The antibody Fv covers a largely basic surface of the RNA-binding protein KhpA: a helical stretch rich in arginine and lysine, the strands beside it, and a loop bearing a methionine. All structures and binding changes here come from computational assessment of predicted interfaces, not from measurement.

Target sequence: MAEADKEFVDNVVKAIVDHPDDVKTKRSVDEMGVLIELTVHAEDMGKIIGKEGRTAKSIRTLLRVLGAKNNARVNLKIVEPEGGREVKVEEKAEKEEKDTKNLEEGQATEVV

Starting design: VH: QITLKESGPTLVKPTQTLTLTCTFSGFSPSLDDPSDSWIRQPPGKALEWLASIYSDNDKDYNPSLKSRLTVTKDTSKNQVVLTMTNMDPVDTATYYCARGYGLILLYWGQGTLVTVSS VL: DIQMTQSPSSLSTSVGDRVTITCRASQDVTIFVAWYQQKPGKAPKLLIYDAKILFSGVASRFSGSGSGTDFTFTISSLQPEDVATYFCQQGFLAPFTFGQGTKLEIK

Backbone model:
Amino acid sequence: MAEADKEFVDNVVKAIVDHPDDVKTKRSVDEMGVLIELTVHAEDMGKIIGKEGRTAKSIRTLLRVLGAKNNARVNLKIVEPEGGREVKVEEKAEKEEKDTKNLEEGQATEVV
Amino acid sequence: QITLKESGPTLVKPTQTLTLTCTFSGFSPSLDDPSDSWIRQPPGKALEWLASIYSDNDKDYNPSLKSRLTVTKDTSKNQVVLTMTNMDPVDTATYYCARGYGLILLYWGQGTLVTVSS
Amino acid sequence: DIQMTQSPSSLSTSVGDRVTITCRASQDVTIFVAWYQQKPGKAPKLLIYDAKILFSGVASRFSGSGSGTDFTFTISSLQPEDVATYFCQQGFLAPFTFGQGTKLEIK
Repeated sequence: MAEADKEFVDNVVKAIVDHPDDVKTKRSVDEMGVLIELTVHAEDMGKIIGKEGRTAKSIRTLLRVLGAKNNARVNLKIVEPEGGREVKVEEKAEKEEKDTKNLEEGQATEVV
Repeated sequence: QITLKESGPTLVKPTQTLTLTCTFSGFSPSLDDPSDSWIRQPPGKALEWLASIYSDNDKDYNPSLKSRLTVTKDTSKNQVVLTMTNMDPVDTATYYCARGYGLILLYWGQGTLVTVSS
Repeated sequence: DIQMTQSPSSLSTSVGDRVTITCRASQDVTIFVAWYQQKPGKAPKLLIYDAKILFSGVASRFSGSGSGTDFTFTISSLQPEDVATYFCQQGFLAPFTFGQGTKLEIK
């Protein structure tokens, strides 16, 4: 049967990234539901996450609706690129400057 | 089998910043894409979801509290940390961490009561 | 915000009775409602997710149904260990709100 959820992610993501040929989706199913793992070019991570994570959240919301139509929970995991891509996590968490405690609490701000 | 434990101060003065740590231990059930959440419950009142952090490090915050909340995780220490600024007596509650799948909260910590008073 | 309204707020009944608790969402949440049990002084425990799916290890006397805005939680035959407060939660759209709970007691 066609994998409408995987195709949805594939098509939407390819339409918005600069490197559509690097978009990969992997679908798996377990007792808790469907998982779609999305890999994009490292330079496209900002586009997929979006400002304050809004793009990723929108895709997840649409996947919830699509999954509910087929009596399934569909989850999205955006695969982090290996290496130096981990450094940007705190920027999204810290638009407020109080406690901009980056990576020294063992967070992703220092890549290790 | 998995155990979640909240740690941090139990008494905080108004205006101070609360930092709570959730430490995961024990054998985790096989979850391919776990998420971790913070929930609070004022005495005798309903549960209130505060924040979630997903396996890809994306985050969701309760919009009414978003300017005061930060959630981070450290996978090397098996910890998730909640920071909540500008505490007020109305924030007195039992704070829970929970691990789940998507937004389903499968495993909960015992909770820690945080009292905010002068 | 999506409000989750539970009824009744409390319920007292006998061992062996059928218990029904309802939860109404102020907006369509499709199937994304979970039900939790909380005993005094303890953390909540997941019973049912996605409206009707029983979590692993949960007794079969618990069930759930519904979609959209109206959801029902049922205990087919109340047992003494079921004395607790029960909460629904929607997981469709942030903030992921809980109902106020239903306190269940045995006469």

Numbering is sequential along each chain. Antibody residues are labelled heavy or light, and unlabelled residues belong to KhpA. Each mutant is built on and compared with the template, the best design so far.

## Light Asp50

Light aspartate 50, which forms a salt bridge from CDR-L2 to Arg73, changes to glutamate. The predicted verdict on this substitution is reduced binding, and the template stays. The mutant cannot be placed reliably on the target, so no contacts explain the loss. Since the charge is conserved, the extra length may be the problem.

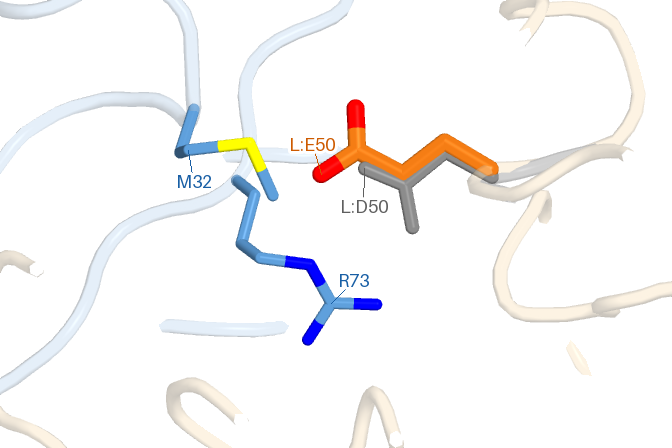
Light aspartate 50 (gray) to glutamate (orange), overlaid on the template's pose, with target Met32 and Arg73 (blue). Dashes in these pictures mark polar contacts in a single prediction; the text goes by what most predictions agree on, which may be fewer bonds.

## Light Phe32

Light phenylalanine 32 to threonine replaces a CDR-L1 ring that lies against Arg64, Ala68 and Arg73. The substitution seems to diminish predicted affinity and is dropped. The modelled arrangement is too uncertain to read, but a short, branched side chain plausibly fails to reach the two arginines.

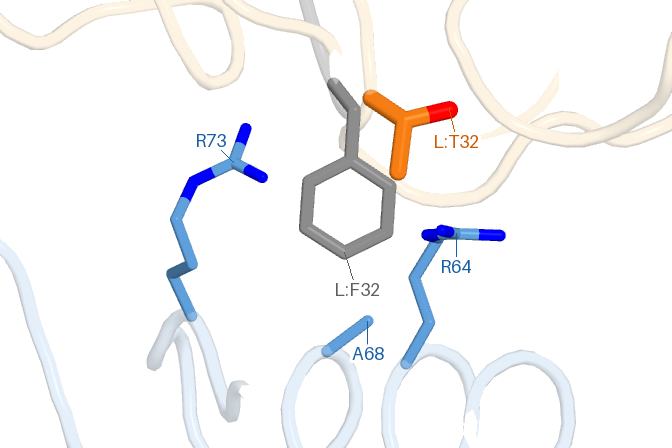
Light phenylalanine 32 to threonine, with Arg64, Ala68 and Arg73.

## Heavy Asp60

Heavy aspartate 60, in CDR-H2, rests against Lys57 and pairs with its charge. Here it changes to serine. The modelled complex holds together less tightly than the template's, so aspartate stays. No dependable pose emerges, though losing the salt bridge is a likely cost.

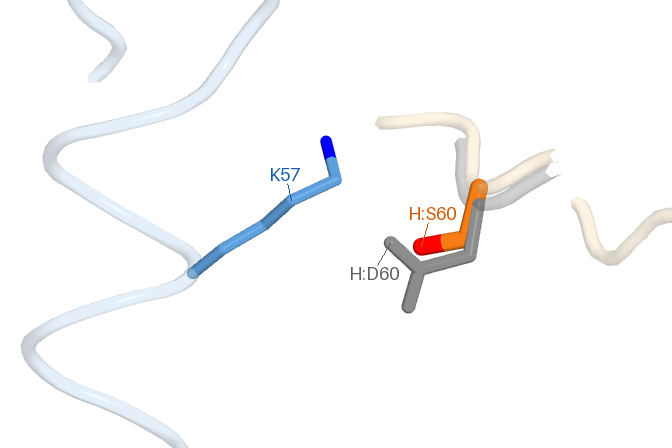
Heavy aspartate 60 to serine, overlaid on the template's pose, with Lys57.

## Heavy Asp33 and Leu103

This mutant combines heavy aspartate 33 to histidine with heavy leucine 103 to glutamate. The aspartate, in CDR-H1, contacts Leu35 and Lys77, while the leucine, in CDR-H3, only grazes Arg64 and Arg73. The computed verdict is greatly improved binding, and the mutant becomes the template.

Heavy His33 keeps the same partners, and heavy Glu103 forms salt bridges with both arginines. The pose shifts, adding contacts between heavy Asp32 and Asp30 but removing a backbone hydrogen bond from light Phe92 to Arg64. Placing an acid by two positive charges probably helps, although neither substitution is tested alone.

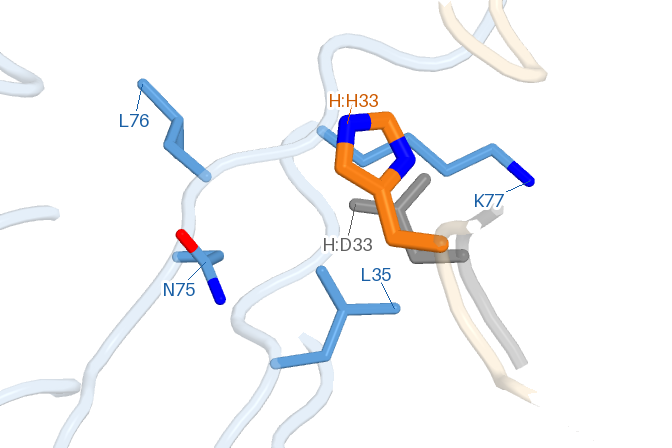
Heavy aspartate 33 to histidine, with Leu35, Asn75, Leu76 and Lys77.

## Heavy Asp60 and light Tyr49

Heavy aspartate 60 to glutamine alters a salt-bridge partner of Lys57, and light tyrosine 49 to phenylalanine alters a framework contact with Met32. The pair seems to lower computed affinity and is not kept.

Light Phe49 still meets Met32, but heavy Gln60 makes no lasting contact, and heavy Asp58 also loses its bridge to Lys57. Together with the serine mutant, this suggests that heavy position 60 needs its charge, though the light substitution may contribute.

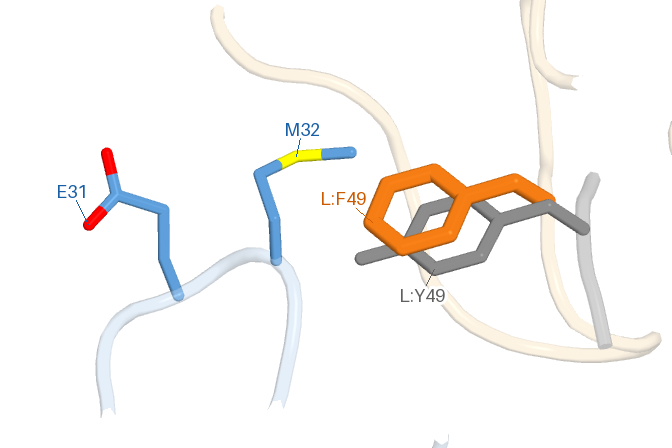
Light tyrosine 49 to phenylalanine, with Glu31 and Met32.

## Heavy Tyr101

Heavy tyrosine 101 to tryptophan enlarges a CDR-H3 residue that touches Met32, Arg73 and Asn75 and hydrogen-bonds to Asn75. This mutant is predicted to bind far less tightly than the template, so tyrosine stays.

Tryptophan retains only Met32, and heavy Asp32 loses its backbone hydrogen bond to Asp30 and its contact with Leu35. The larger ring probably fits poorly and cannot reproduce tyrosine's hydrogen bond.

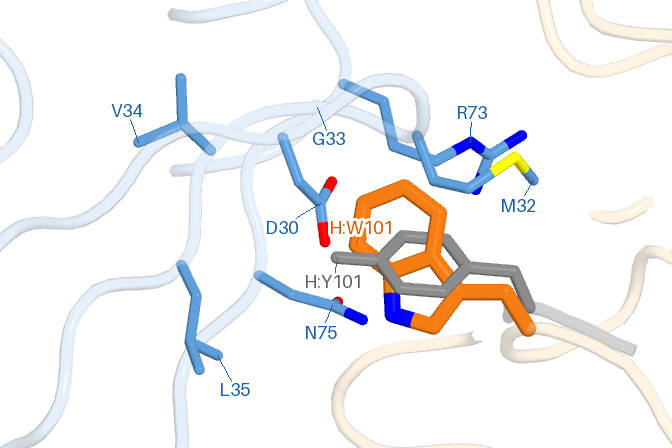
Heavy tyrosine 101 to tryptophan, with Met32, Arg73, Asn75 and nearby target residues.

## Heavy Ile104 and light Tyr49

Heavy isoleucine 104 to alanine accompanies light tyrosine 49 to glycine. Both original residues lie against Met32, and the isoleucine also meets Arg73. The predicted verdict is reduced binding, and neither is retained.

Neither small residue holds a steady contact. The antibody shifts, bringing heavy Leu31 and heavy Asp32 onto Met32, which apparently does not make up for the lost packing. The two effects cannot be separated.

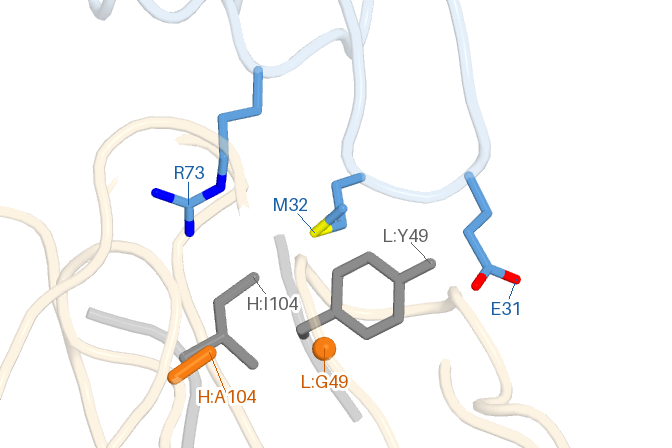
Heavy isoleucine 104 to alanine and light tyrosine 49 to glycine, with Glu31, Met32 and Arg73.

## Heavy Asp58

Heavy aspartate 58, which forms salt bridges from CDR-H2 to Lys57 and Arg60, changes to isoleucine. The substitution seems to enhance predicted affinity greatly and enters the template.

Heavy Ile58 packs against Lys57. In the shifted pose, heavy His33 hydrogen-bonds to Lys77, heavy Asp56 packs against Ile78 and heavy Asp60 against Lys57, while heavy Asp32 leaves the like-charged Asp30. Exposed salt bridges often yield little because water competes for the charges, so covering lysine's hydrocarbon stem and reseating the neighbours may be worth more.

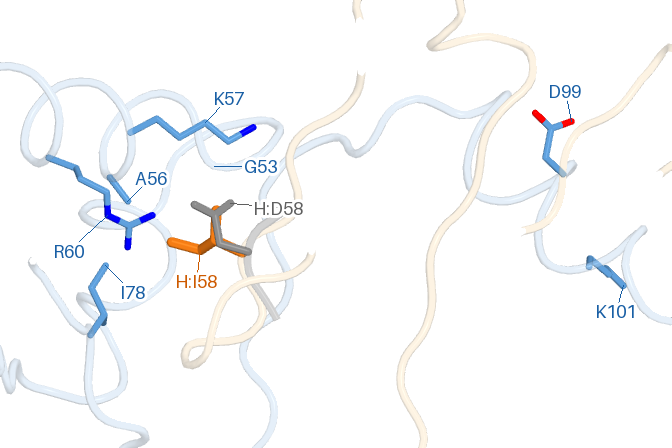
Heavy aspartate 58 to isoleucine, with target residues including Lys57, Arg60 and Ile78.

## Heavy His33 and light Ile53

Heavy histidine 33 to phenylalanine is paired with light isoleucine 53 to lysine. The histidine touches Leu35 and hydrogen-bonds to Lys77, whereas the isoleucine, in CDR-L2, has no regular partner. The modelled complex is about as tight as the template's, which stays.

Heavy Phe33 gains Asn75 but gives up the hydrogen bond, and light Lys53 merely brushes Asn71. Heavy Asp32 again approaches Asp30, so repulsion may offset the added packing.

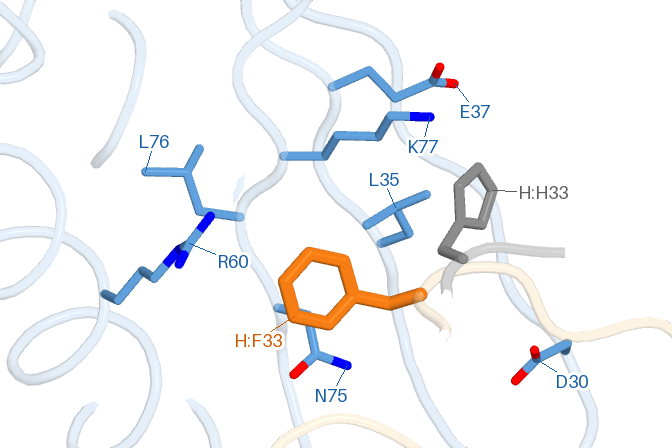
Heavy histidine 33 to phenylalanine, with target residues including Leu35, Asn75 and Lys77.

## Heavy His33 and light Thr30

Heavy histidine 33 to phenylalanine, at the Leu35 and Lys77 contact, now comes with light threonine 30 to leucine, at a CDR-L1 contact with Ala68. The computed verdict is essentially unchanged binding, and the template stands.

Heavy Phe33 again trades the hydrogen bond for Asn75, and light Leu30 adds Val65. Heavy Asp32 once more sits near Asp30, so gains and costs may cancel.

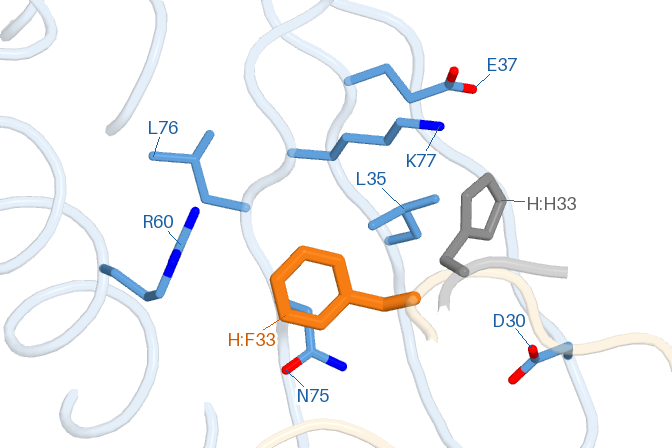
Heavy histidine 33 to phenylalanine, with target residues including Asp30, Leu35 and Lys77.

## Heavy Asp32 and His33, light Ile31 and Gly91

Four substitutions come together: heavy aspartate 32 to serine, heavy histidine 33 to phenylalanine, light isoleucine 31 to methionine and light glycine 91 to aspartate. In the template, the aspartate has no stable contact, the histidine meets Leu35 and Lys77, the isoleucine touches Ala68 and Asn71, and the glycine's backbone hydrogen-bonds to Arg64. The set seems to enhance modelled affinity and is carried forward.

Heavy Ser32 hydrogen-bonds to Asp30, and heavy Phe33 spans Leu35, Asn75, Leu76 and Lys77. Light Met31 adds Ala72, while light Asp91, in CDR-L3, adds a salt bridge to Arg73. Serine may let the phenylalanine settle without bringing two acids together, but no single substitution can take the credit.

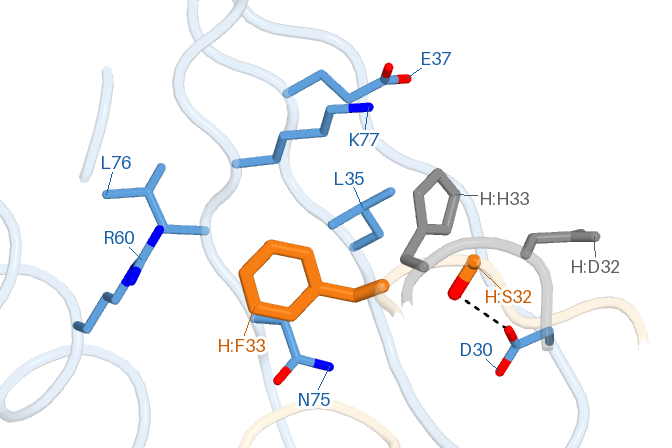
Heavy histidine 33 to phenylalanine and heavy aspartate 32 to serine, with target residues including Asp30, Leu35 and Lys77.

## Light Phe32 again

Light phenylalanine 32, still against Arg64, Ala68 and Arg73, changes to glutamine. The mutant is expected to bind about as tightly as the template and is not adopted.

Glutamine keeps both arginines but loses Ala68, and light Met31 slips off Asn71 and Ala72. Reach may matter more than aromaticity here, although threonine's poorer result comes from a different template.

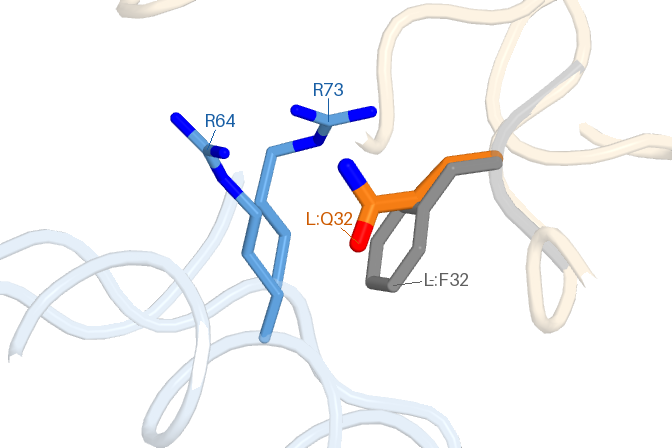
Light phenylalanine 32 to glutamine, with Arg64 and Arg73 and the template overlaid on the new pose.

## Heavy Ile104 and Leu106

Heavy isoleucine 104 to glutamate and heavy leucine 106 to tyrosine alter CDR-H3 contacts with Arg73 and Met32, respectively. The predicted verdict is reduced binding, and both are dropped.

Each new residue keeps its partner, and the glutamate adds a salt bridge. However, heavy Tyr101 loses its contact with Arg73 and its hydrogen bonds to Asn75 and the Gly33 backbone. Whichever substitution causes this, it probably costs more than another bridge to Arg73 provides.

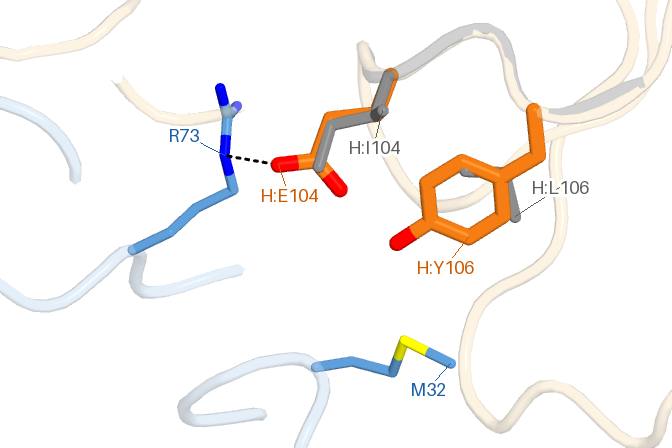
Heavy isoleucine 104 to glutamate and heavy leucine 106 to tyrosine, with Met32 and Arg73 and the template overlaid on the new pose.

## Light Asp91

Light aspartate 91 to asparagine neutralizes a residue that pairs with Arg73 and hydrogen-bonds through its backbone to Arg64. It seems to leave predicted affinity intact, and the template keeps aspartate. A hydrogen bond to Arg73 replaces both interactions, suggesting that this charge is dispensable when other acids already serve that arginine.

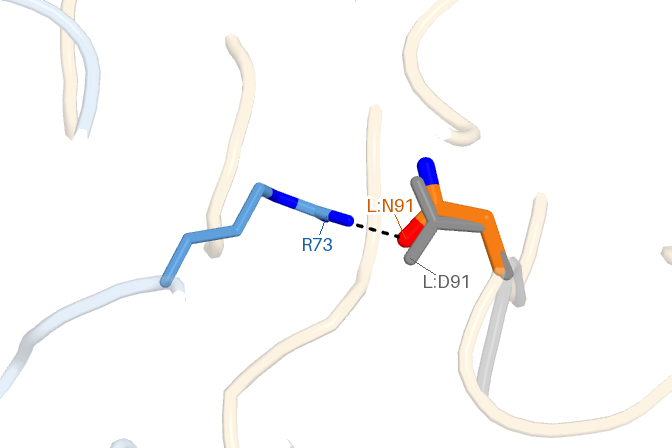
Light aspartate 91 to asparagine, with Arg73.

## Light Ile53

Light isoleucine 53, which has no consistent target contact, changes to lysine on its own. The computed complex is about as tight as the template's, so isoleucine stays. Lysine hydrogen-bonds to the Asn71 backbone, but such a bond, probably exposed to water, may add little.

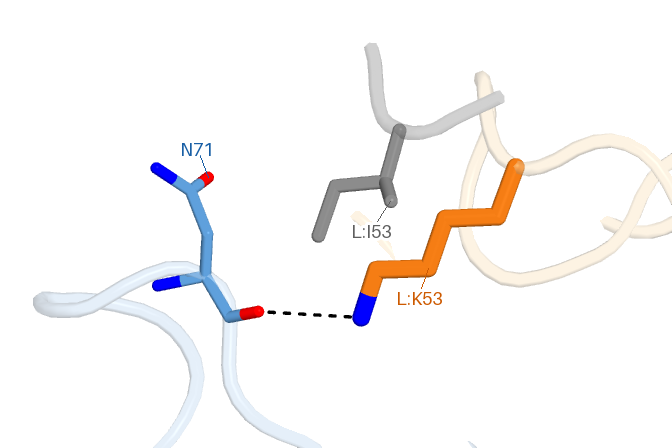
Light isoleucine 53 to lysine, with Asn71.

## What KhpA wants from a binder

The best design is the template established by the four-substitution mutant. It has a confidently modelled interface and is predicted to bind far better than the start. It carries heavy Ser32, Phe33, Ile58 and Glu103, and light Met31 and Asp91.

Final design: VH: QITLKESGPTLVKPTQTLTLTCTFSGFSPSLSFPSDSWIRQPPGKALEWLASIYSDNIKDYNPSLKSRLTVTKDTSKNQVVLTMTNMDPVDTATYYCARGYGEILLYWGQGTLVTVSS VL: DIQMTQSPSSLSTSVGDRVTITCRASQDVTMFVAWYQQKPGKAPKLLIYDAKILFSGVASRFSGSGSGTDFTFTISSLQPEDVATYFCQQDFLAPFTFGQGTKLEIK

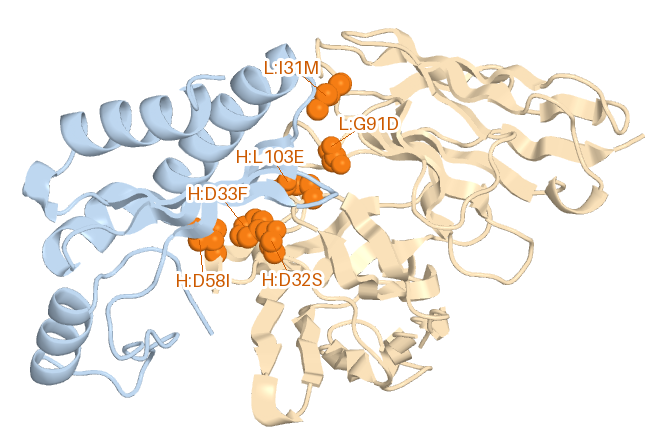
The final complex, with KhpA pale blue, the antibody pale orange and side chains that differ from the start as orange spheres.

The predictions favor acids at particular sites: heavy Glu103 by Arg64 and Arg73, heavy Asp60 at Lys57, and the short light Asp50 at Arg73. Heavy Asp56 also pairs with Arg60, though it is never varied. A basic surface does not reward acid everywhere, since heavy position 58 prefers isoleucine and light position 91 accepts a neutral amide.

Along the strands, the predictions favor tyrosine at heavy 101 and a ring at heavy 33 beside a small, neutral hydrogen-bonding residue at heavy 32. They also favor keeping hydrophobic cover on Met32 and Arg73, supplied by light Tyr49, heavy Leu106 and heavy Ile104, and a side chain at light 32 long enough to reach Arg64 and Arg73. They argue against stripping that cover, putting tryptophan at heavy 101, or adding a salt bridge at the expense of heavy Tyr101's hydrogen bonds.